Student: The target is a putative bacterial tRNA (cytidine(34)-2'-O)-methyltransferase.

Target sequence: MALNIALIQPQIPPNTGSIARLCVATDTPLHLIEPLGFSIADAEVRRAGLDYWDRLDLWVHPDWFAFRDAMNRGRCLYFSAKATESYLNAPYRSNSCLVFGSETEGMPLRILEKHPDQCFTIPMTGPVRSLNLANAVSIVLYEALRQTGRESAAGSQESASSGDLLQTPDS

Starting nanobody: QLQLVESGGGLVQAGGSMRLSCAASGFSLILSMGWHRQAPGKQRELVAKIEGGSIDYDDSVKGRFTISRDNTKNTVYLQMNSLKVEDTAVYYCAALDRSGNIKRAYWGQGTQVTVSS

Predicted complex (target, then binder):
Amino acid sequence: MALNIALIQPQIPPNTGSIARLCVATDTPLHLIEPLGFSIADAEVRRAGLDYWDRLDLWVHPDWFAFRDAMNRGRCLYFSAKATESYLNAPYRSNSCLVFGSETEGMPLRILEKHPDQCFTIPMTGPVRSLNLANAVSIVLYEALRQTGRESAAGSQESASSGDLLQTPDS
Amino acid sequence: QLQLVESGGGLVQAGGSMRLSCAASGFSLILSMGWHRQAPGKQRELVAKIEGGSIDYDDSVKGRFTISRDNTKNTVYLQMNSLKVEDTAVYYCAALDRSGNIKRAYWGQGTQVTVSS
Repeated sequence: MALNIALIQPQIPPNTGSIARLCVATDTPLHLIEPLGFSIADAEVRRAGLDYWDRLDLWVHPDWFAFRDAMNRGRCLYFSAKATESYLNAPYRSNSCLVFGSETEGMPLRILEKHPDQCFTIPMTGPVRSLNLANAVSIVLYEALRQTGRESAAGSQESASSGDLLQTPDS
Repeated sequence: QLQLVESGGGLVQAGGSMRLSCAASGFSLILSMGWHRQAPGKQRELVAKIEGGSIDYDDSVKGRFTISRDNTKNTVYLQMNSLKVEDTAVYYCAALDRSGNIKRAYWGQGTQVTVSS
């Protein structure tokens, strides 16, 4: 089992490219929920993930409901500047899916209202309202790795290539 | 346009049989096809899949359900025998398409299977 990253309607190619590289470096499946603000074939996305693109475990979903129906809802943790609970206190598990909103719209309010006990924020003391998406993903992913005990196992892998969308039930 | 169309659902008595079909159109190369089901109030769960030469079944359907695939028609079938009331669900066809390094999961609209006692 592995942590997963999901991006809702990402808009900025360099951010997604940086996150893709991070996901390859950590053996983390990456989920993109359409519509995207760019084509996946876009040179800016591919250039940012240049050396690692062919190693990325990439999943693309046509909409939120397709992603949600395929994903175990209890695994999802949502990260938004509009949440009040610290990301440090999120109940990370080794199979958690870390969900982030778009650069332009953030986390959809419907998700925040429906899942208030699963929404978390990165506290900020400075005068900005939010962090760059790639920075937010990096901070949360490495905290999740720290809490689940996987940060010390450089190169250690439990591949989940069949993903949650076609996951075999426990036998 | 990529499309999955299920057929064959309906009402059946416990102990009976039913065959579901799922036709895939617009795909040039499908790596995996399968069936999932969703009972009321439950998460969608895998029933059976074919991926390459491998077939995988949920334990609750082994020996009763048989998945098969006609690659010339890009169609997958689910033969369901010895049906139980607990098999009542909406059954969804799923296909895994891979283009380069990108995986895309496609879902049909679902077909209702109701098993009456």

Tutor: All structures and binding outcomes here are computed predictions, with no measurements behind them.

Student: Numbering each chain sequentially, the first mutation is S99K, in the binder's CDR3. The starting design has no reliable pose, so Ser99's contacts are unknown. Is predicted binding better or worse afterward?

Tutor: Far better, and this mutant becomes the reference. Lys99 makes no consistent contact with the target, so the contacts don't explain the gain.

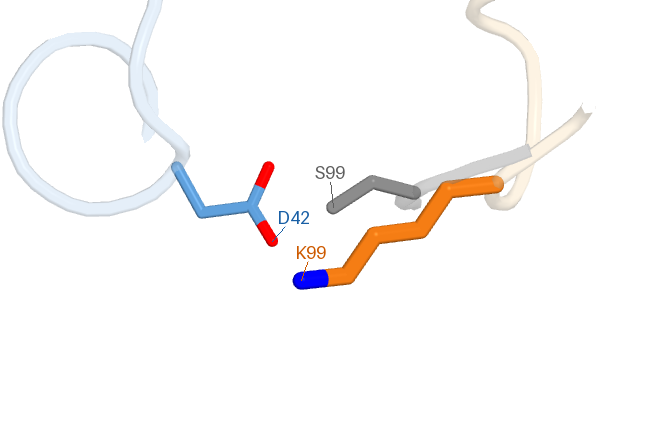
S99K is shown with target Asp42, with the old side chain gray, the new one orange and the target residue blue. Throughout, dashed lines are the polar contacts of just the one model drawn; the discussion ignores those that don't recur across predictions.

Student: Binder Arg104, also in CDR3, forms a salt bridge with target Glu34 and rests against Val60. Is the binder expected to bind better with R104N?

Tutor: No, far worse. The mutant has no dependable placement on the target. Asparagine is short and uncharged, so it probably cannot replace either arginine's reach or its ion pair.

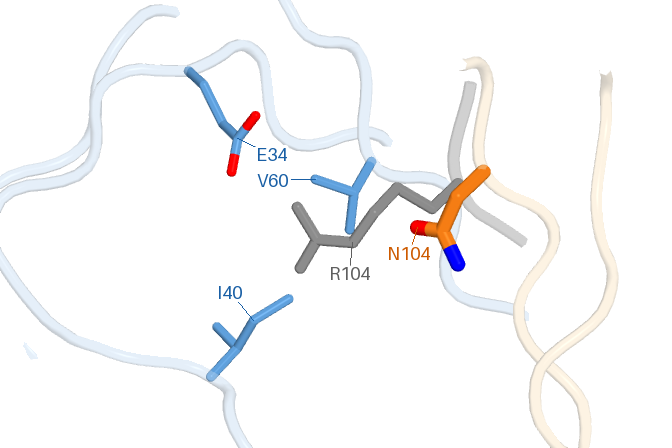
R104N is laid onto the reference's pose, with target Glu34, Ile40 and Val60.

Student: Next door, Ala105 makes a backbone hydrogen bond with target Val60 and touches Pro62. Should A105S go into the affinity-maturation round?

Tutor: Yes; it is predicted to boost binding, and the reference now carries S99K and A105S. Ser105 keeps the backbone bond and adds a hydrogen bond to target His61. The Pro62 contact goes, as does a backbone hydrogen bond from binder Arg44 to target Arg68. A hydroxyl plausibly helps by adding a polar contact with little bulk.

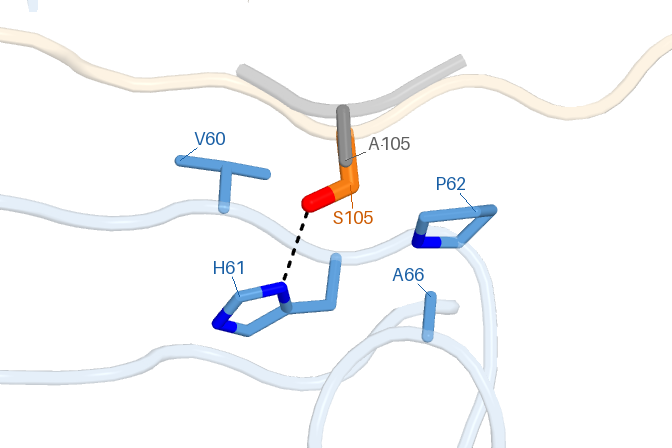
A105S is shown with target Val60, His61, Pro62 and Ala66.

Student: Leu96, early in CDR3, lies against target Trp59. Is the L96Y mutant predicted to bind better, worse or the same as the reference?

Tutor: Far worse. Tyr96 still meets Trp59, reaches target His61, Asp69 and Ala70, and hydrogen-bonds to the Ala66 backbone. But the salt bridge from binder Lys49, in CDR2, to Asp69 disappears. So do binder Ser105's bond to His61 and framework Trp107's contact with target Pro62. The larger ring seems to gain contacts at its neighbours' expense.

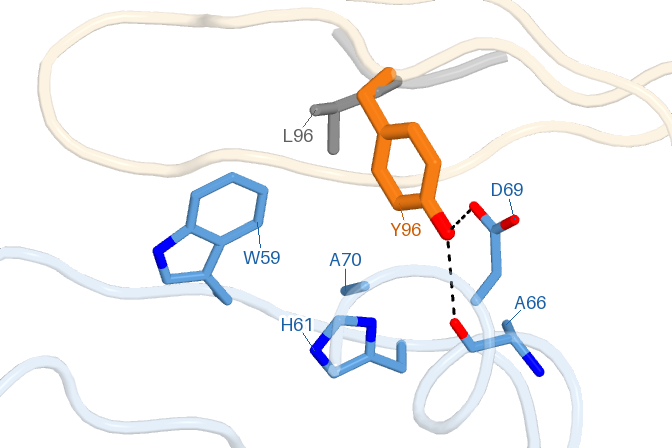
L96Y is shown with target Trp59, His61, Ala66, Asp69 and Ala70.

Student: Back to binder Arg104, which contacts target Glu34 and Val60. Is R104L neutral for predicted binding?

Tutor: No, it's detrimental. Leucine retains the Val60 contact but cannot pair with Glu34. That suggests the charge matters, while the remaining nonpolar packing may explain why leucine costs less than asparagine.

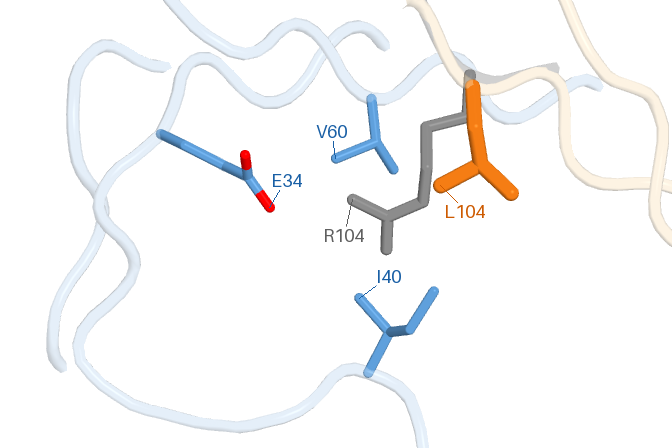
R104L is shown with target Glu34, Ile40 and Val60.

Student: CDR3's Lys103 forms a salt bridge with target Asp57, lies along Trp59, and pairs its backbone with Leu58 and Val60. Would modelled binding be better or worse after K103W?

Tutor: Much worse, apparently. Trp103 preserves the backbone hydrogen bonds and the Trp59 contact, but the salt bridge is gone. A bulky, neutral ring is probably a poor substitute for a flexible, positive side chain beside Asp57.

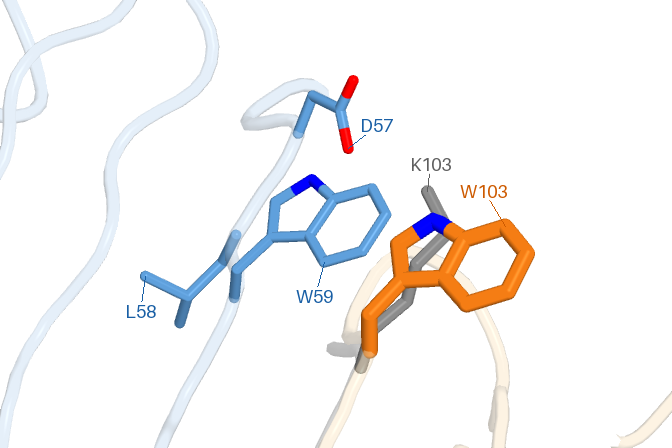
K103W is shown with target Asp57, Leu58 and Trp59.

Student: Asn101 in CDR3 hydrogen-bonds to the backbone of target Trp53 and Leu56, touches Asp54, and pairs its own backbone with Leu58. Is binding predicted to improve with N101W?

Tutor: No, it is far worse. Trp101 settles against target Val45, Trp53 and Leu58, but those hydrogen bonds vanish, along with binder Lys49's bridge to target Asp69. Hydrophobic contact apparently cannot replace a small amide that satisfies the target's backbone.

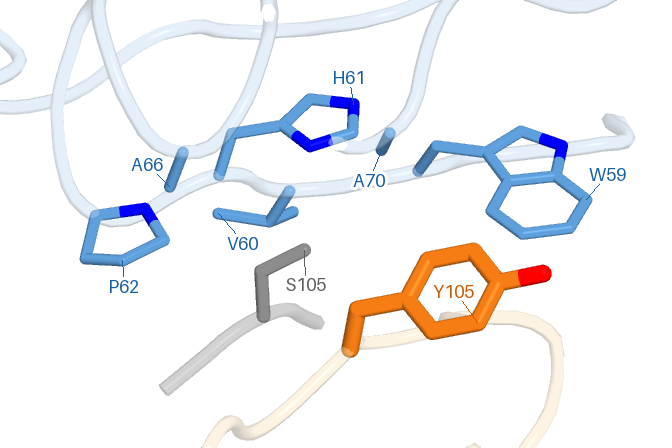
N101W is shown with target Val45, Trp53, Asp54, Leu56 and Leu58.

Student: Binder Ser105 hydrogen-bonds with target His61 and the Val60 backbone. Should S105Y go into affinity maturation?

Tutor: No; it is predicted to undermine binding severely. Tyr105 leans on target Trp59 and Ala70 and makes neither bond. Binder His36 no longer packs against target Asp69, binder Lys49 loses its salt bridge, and binder Trp107 leaves target Phe65. The ring likely needs more room than this position offers.

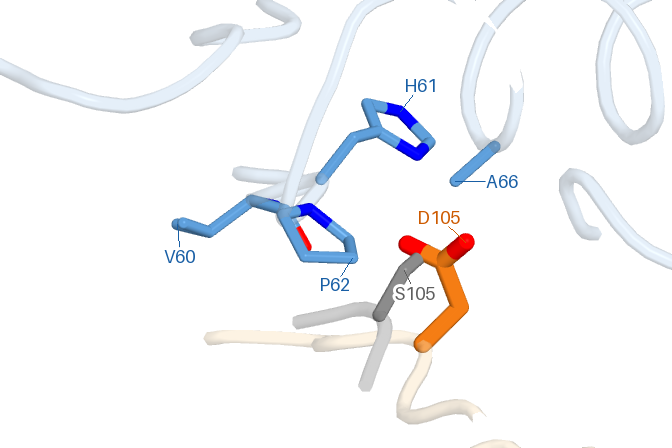
S105Y is shown with target Trp59, Val60, His61 and Ala70.

Student: S105D changes that same serine, the partner of target Val60 and His61. Is its expected binding better, worse or the same as the reference's?

Tutor: Far worse. Asp105 keeps both bonds and even packs against His61. However, binder Lys49 loses its bridge to target Asp69, and binder Trp107 loses its hydrogen bond and packing with target Asp63. A negative charge may be unwelcome on this acidic stretch.

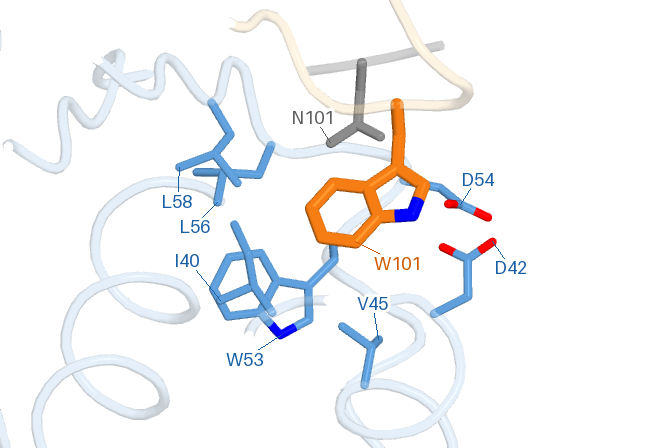
S105D is shown with target Val60, His61, Pro62 and Ala66.

Student: Binder Asn101 bonds to the target backbone at Trp53, Leu56 and Leu58. Is N101T a neutral change for computed binding?

Tutor: No, it's strongly detrimental. Thr101 retains only the contact with target Asp54. Binder Lys49's salt bridge also goes, as does binder Trp107's packing against target Pro62 and Asp63. Threonine is polar too, but probably lacks the amide's reach and bonding geometry.

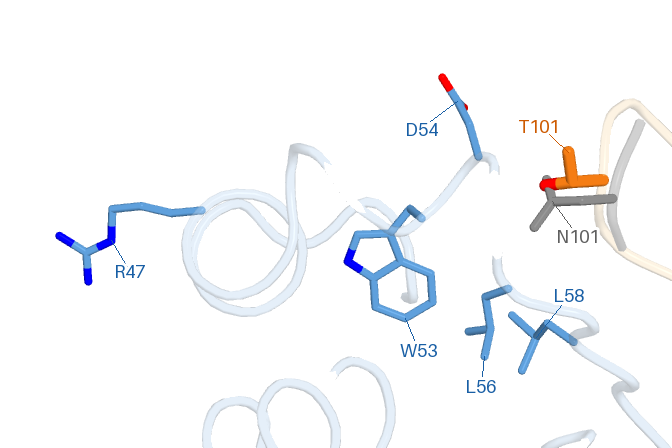
N101T is shown with target Trp53, Asp54, Leu56 and Leu58.

Student: Would predicted binding be better or worse after S105W, which replaces the serine bonded to target Val60 and His61?

Tutor: Much worse. Trp105 keeps the Val60 bond and touches target Ala70, but loses His61. Target Asp69 gains a salt bridge with binder Arg44 and packing from Arg44 and Trp107, while losing its hydrogen bond with binder His36 and its bridge with Lys49. Trp107's hydrogen bond to target Asp63 also breaks. The bulk seems to force a less favorable arrangement.

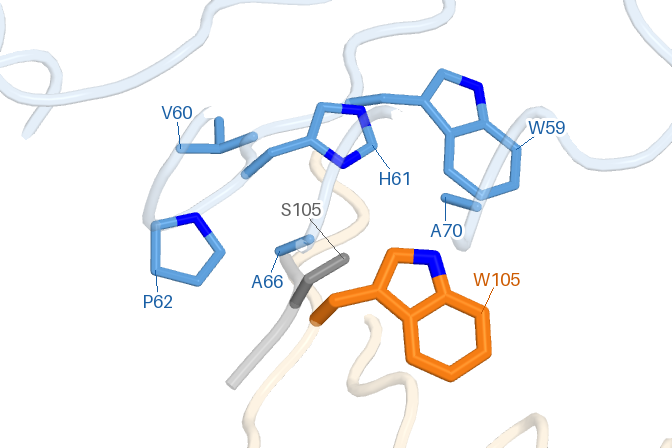
S105W is shown with target Val60, His61 and Ala70.

Student: Ile102 in CDR3 sits against target Leu58. Is the binder expected to bind better with I102W?

Tutor: No, far worse. No trustworthy pose emerges, so there are no new contacts to interpret. Tryptophan may simply be too large here.

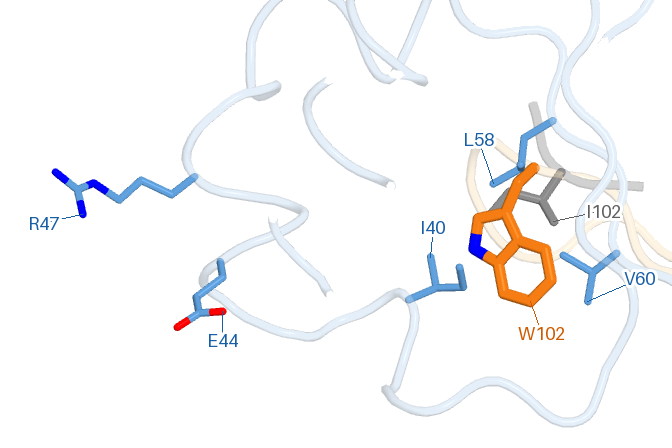
I102W is shown with target Ile40, Leu58 and Val60.

Student: Binder Lys103 pairs with target Asp57 and touches Trp59. Should K103M go into the affinity-maturation round?

Tutor: No; it is predicted to weaken binding. Met103 keeps the Trp59 contact and the backbone bonds to target Leu58 and Val60, losing only the salt bridge. Methionine resembles lysine in shape, so this points to the charge, and suggests that bulk adds to tryptophan's larger penalty.

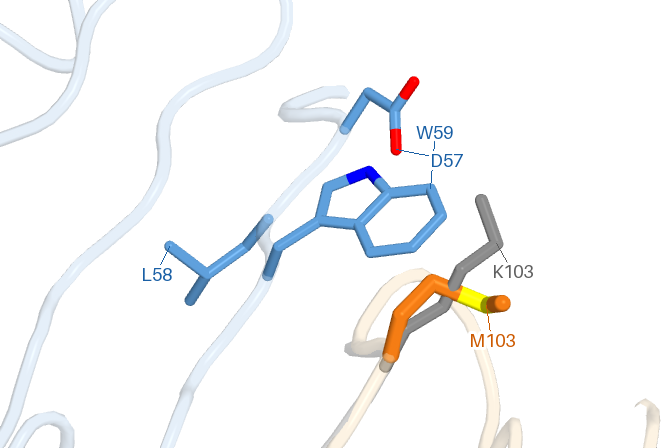
K103M is shown with target Asp57, Leu58 and Trp59.

Student: Given binder Ser105's bonds to target Val60 and His61, is S105E better, worse or the same as the reference in modelled binding?

Tutor: Far worse. Glu105 maintains both bonds, yet binder Lys49 loses target Asp69 and binder Trp107 loses target Asp63. Aspartate gives the same pattern, which supports the idea of repulsion from the target's acidic residues.

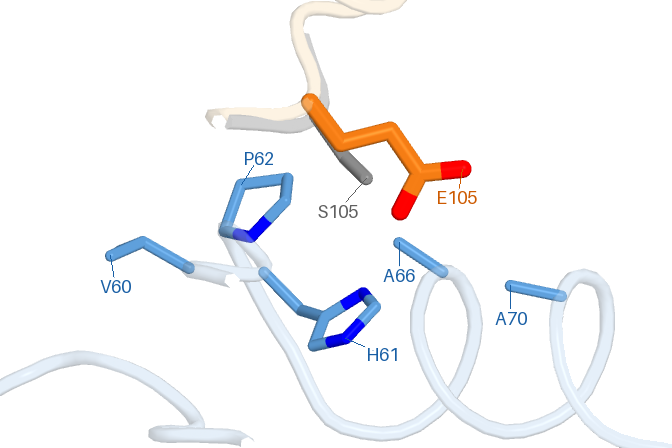
S105E is shown with target Val60, His61, Pro62 and Ala66.

Student: Binder Ile102's partner is target Leu58. Is I102Q neutral as far as predicted binding goes?

Tutor: No, it's detrimental. Gln102 touches both Leu58 and target Val60, so lost contacts don't explain it. A polar amide probably suits this nonpolar patch less well than isoleucine does.

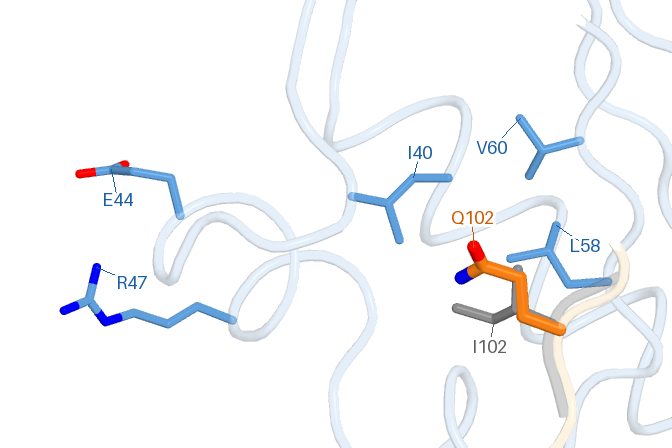
I102Q is shown with target Ile40, Leu58 and Val60.

Student: Which design comes out best overall?

Tutor: The one carrying S99K and A105S. It is predicted to bind far better than the start, with moderate confidence in its modelled interface.

Final sequence: QLQLVESGGGLVQAGGSMRLSCAASGFSLILSMGWHRQAPGKQRELVAKIEGGSIDYDDSVKGRFTISRDNTKNTVYLQMNSLKVEDTAVYYCAALDRKGNIKRSYWGQGTQVTVSS

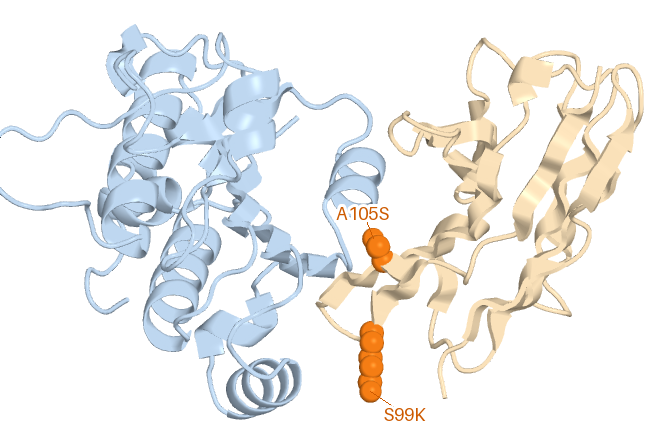
The whole final complex is shown with the target pale blue, the binder pale orange and the side chains changed by S99K and A105S as orange spheres.

Student: What does this target want from a binder?

Tutor: The predictions favor a CDR3 whose backbone pairs with the target strand at Leu58 and Val60. Along it, they favor asparagine's amide at 101 for the target backbone, an aliphatic side chain at 102 against Leu58, and positive charges at 103 and 104 for target Asp57 and Glu34. Position 105 does best with a small, neutral hydroxyl for target His61, and 96 with leucine against target Trp59. Lysine at 99 is favored for reasons the contacts leave unexplained.

Outside CDR3, binder His36 and Lys49 hold target Asp69, while binder Trp107 covers target Pro62, Asp63, Phe65 and Ala66, though no mutant tests these positions directly. The predictions disfavor large aromatics at 96, 101, 102, 103 and 105, acids at 105, threonine at 101, glutamine at 102, and removing the charge at 103 or 104.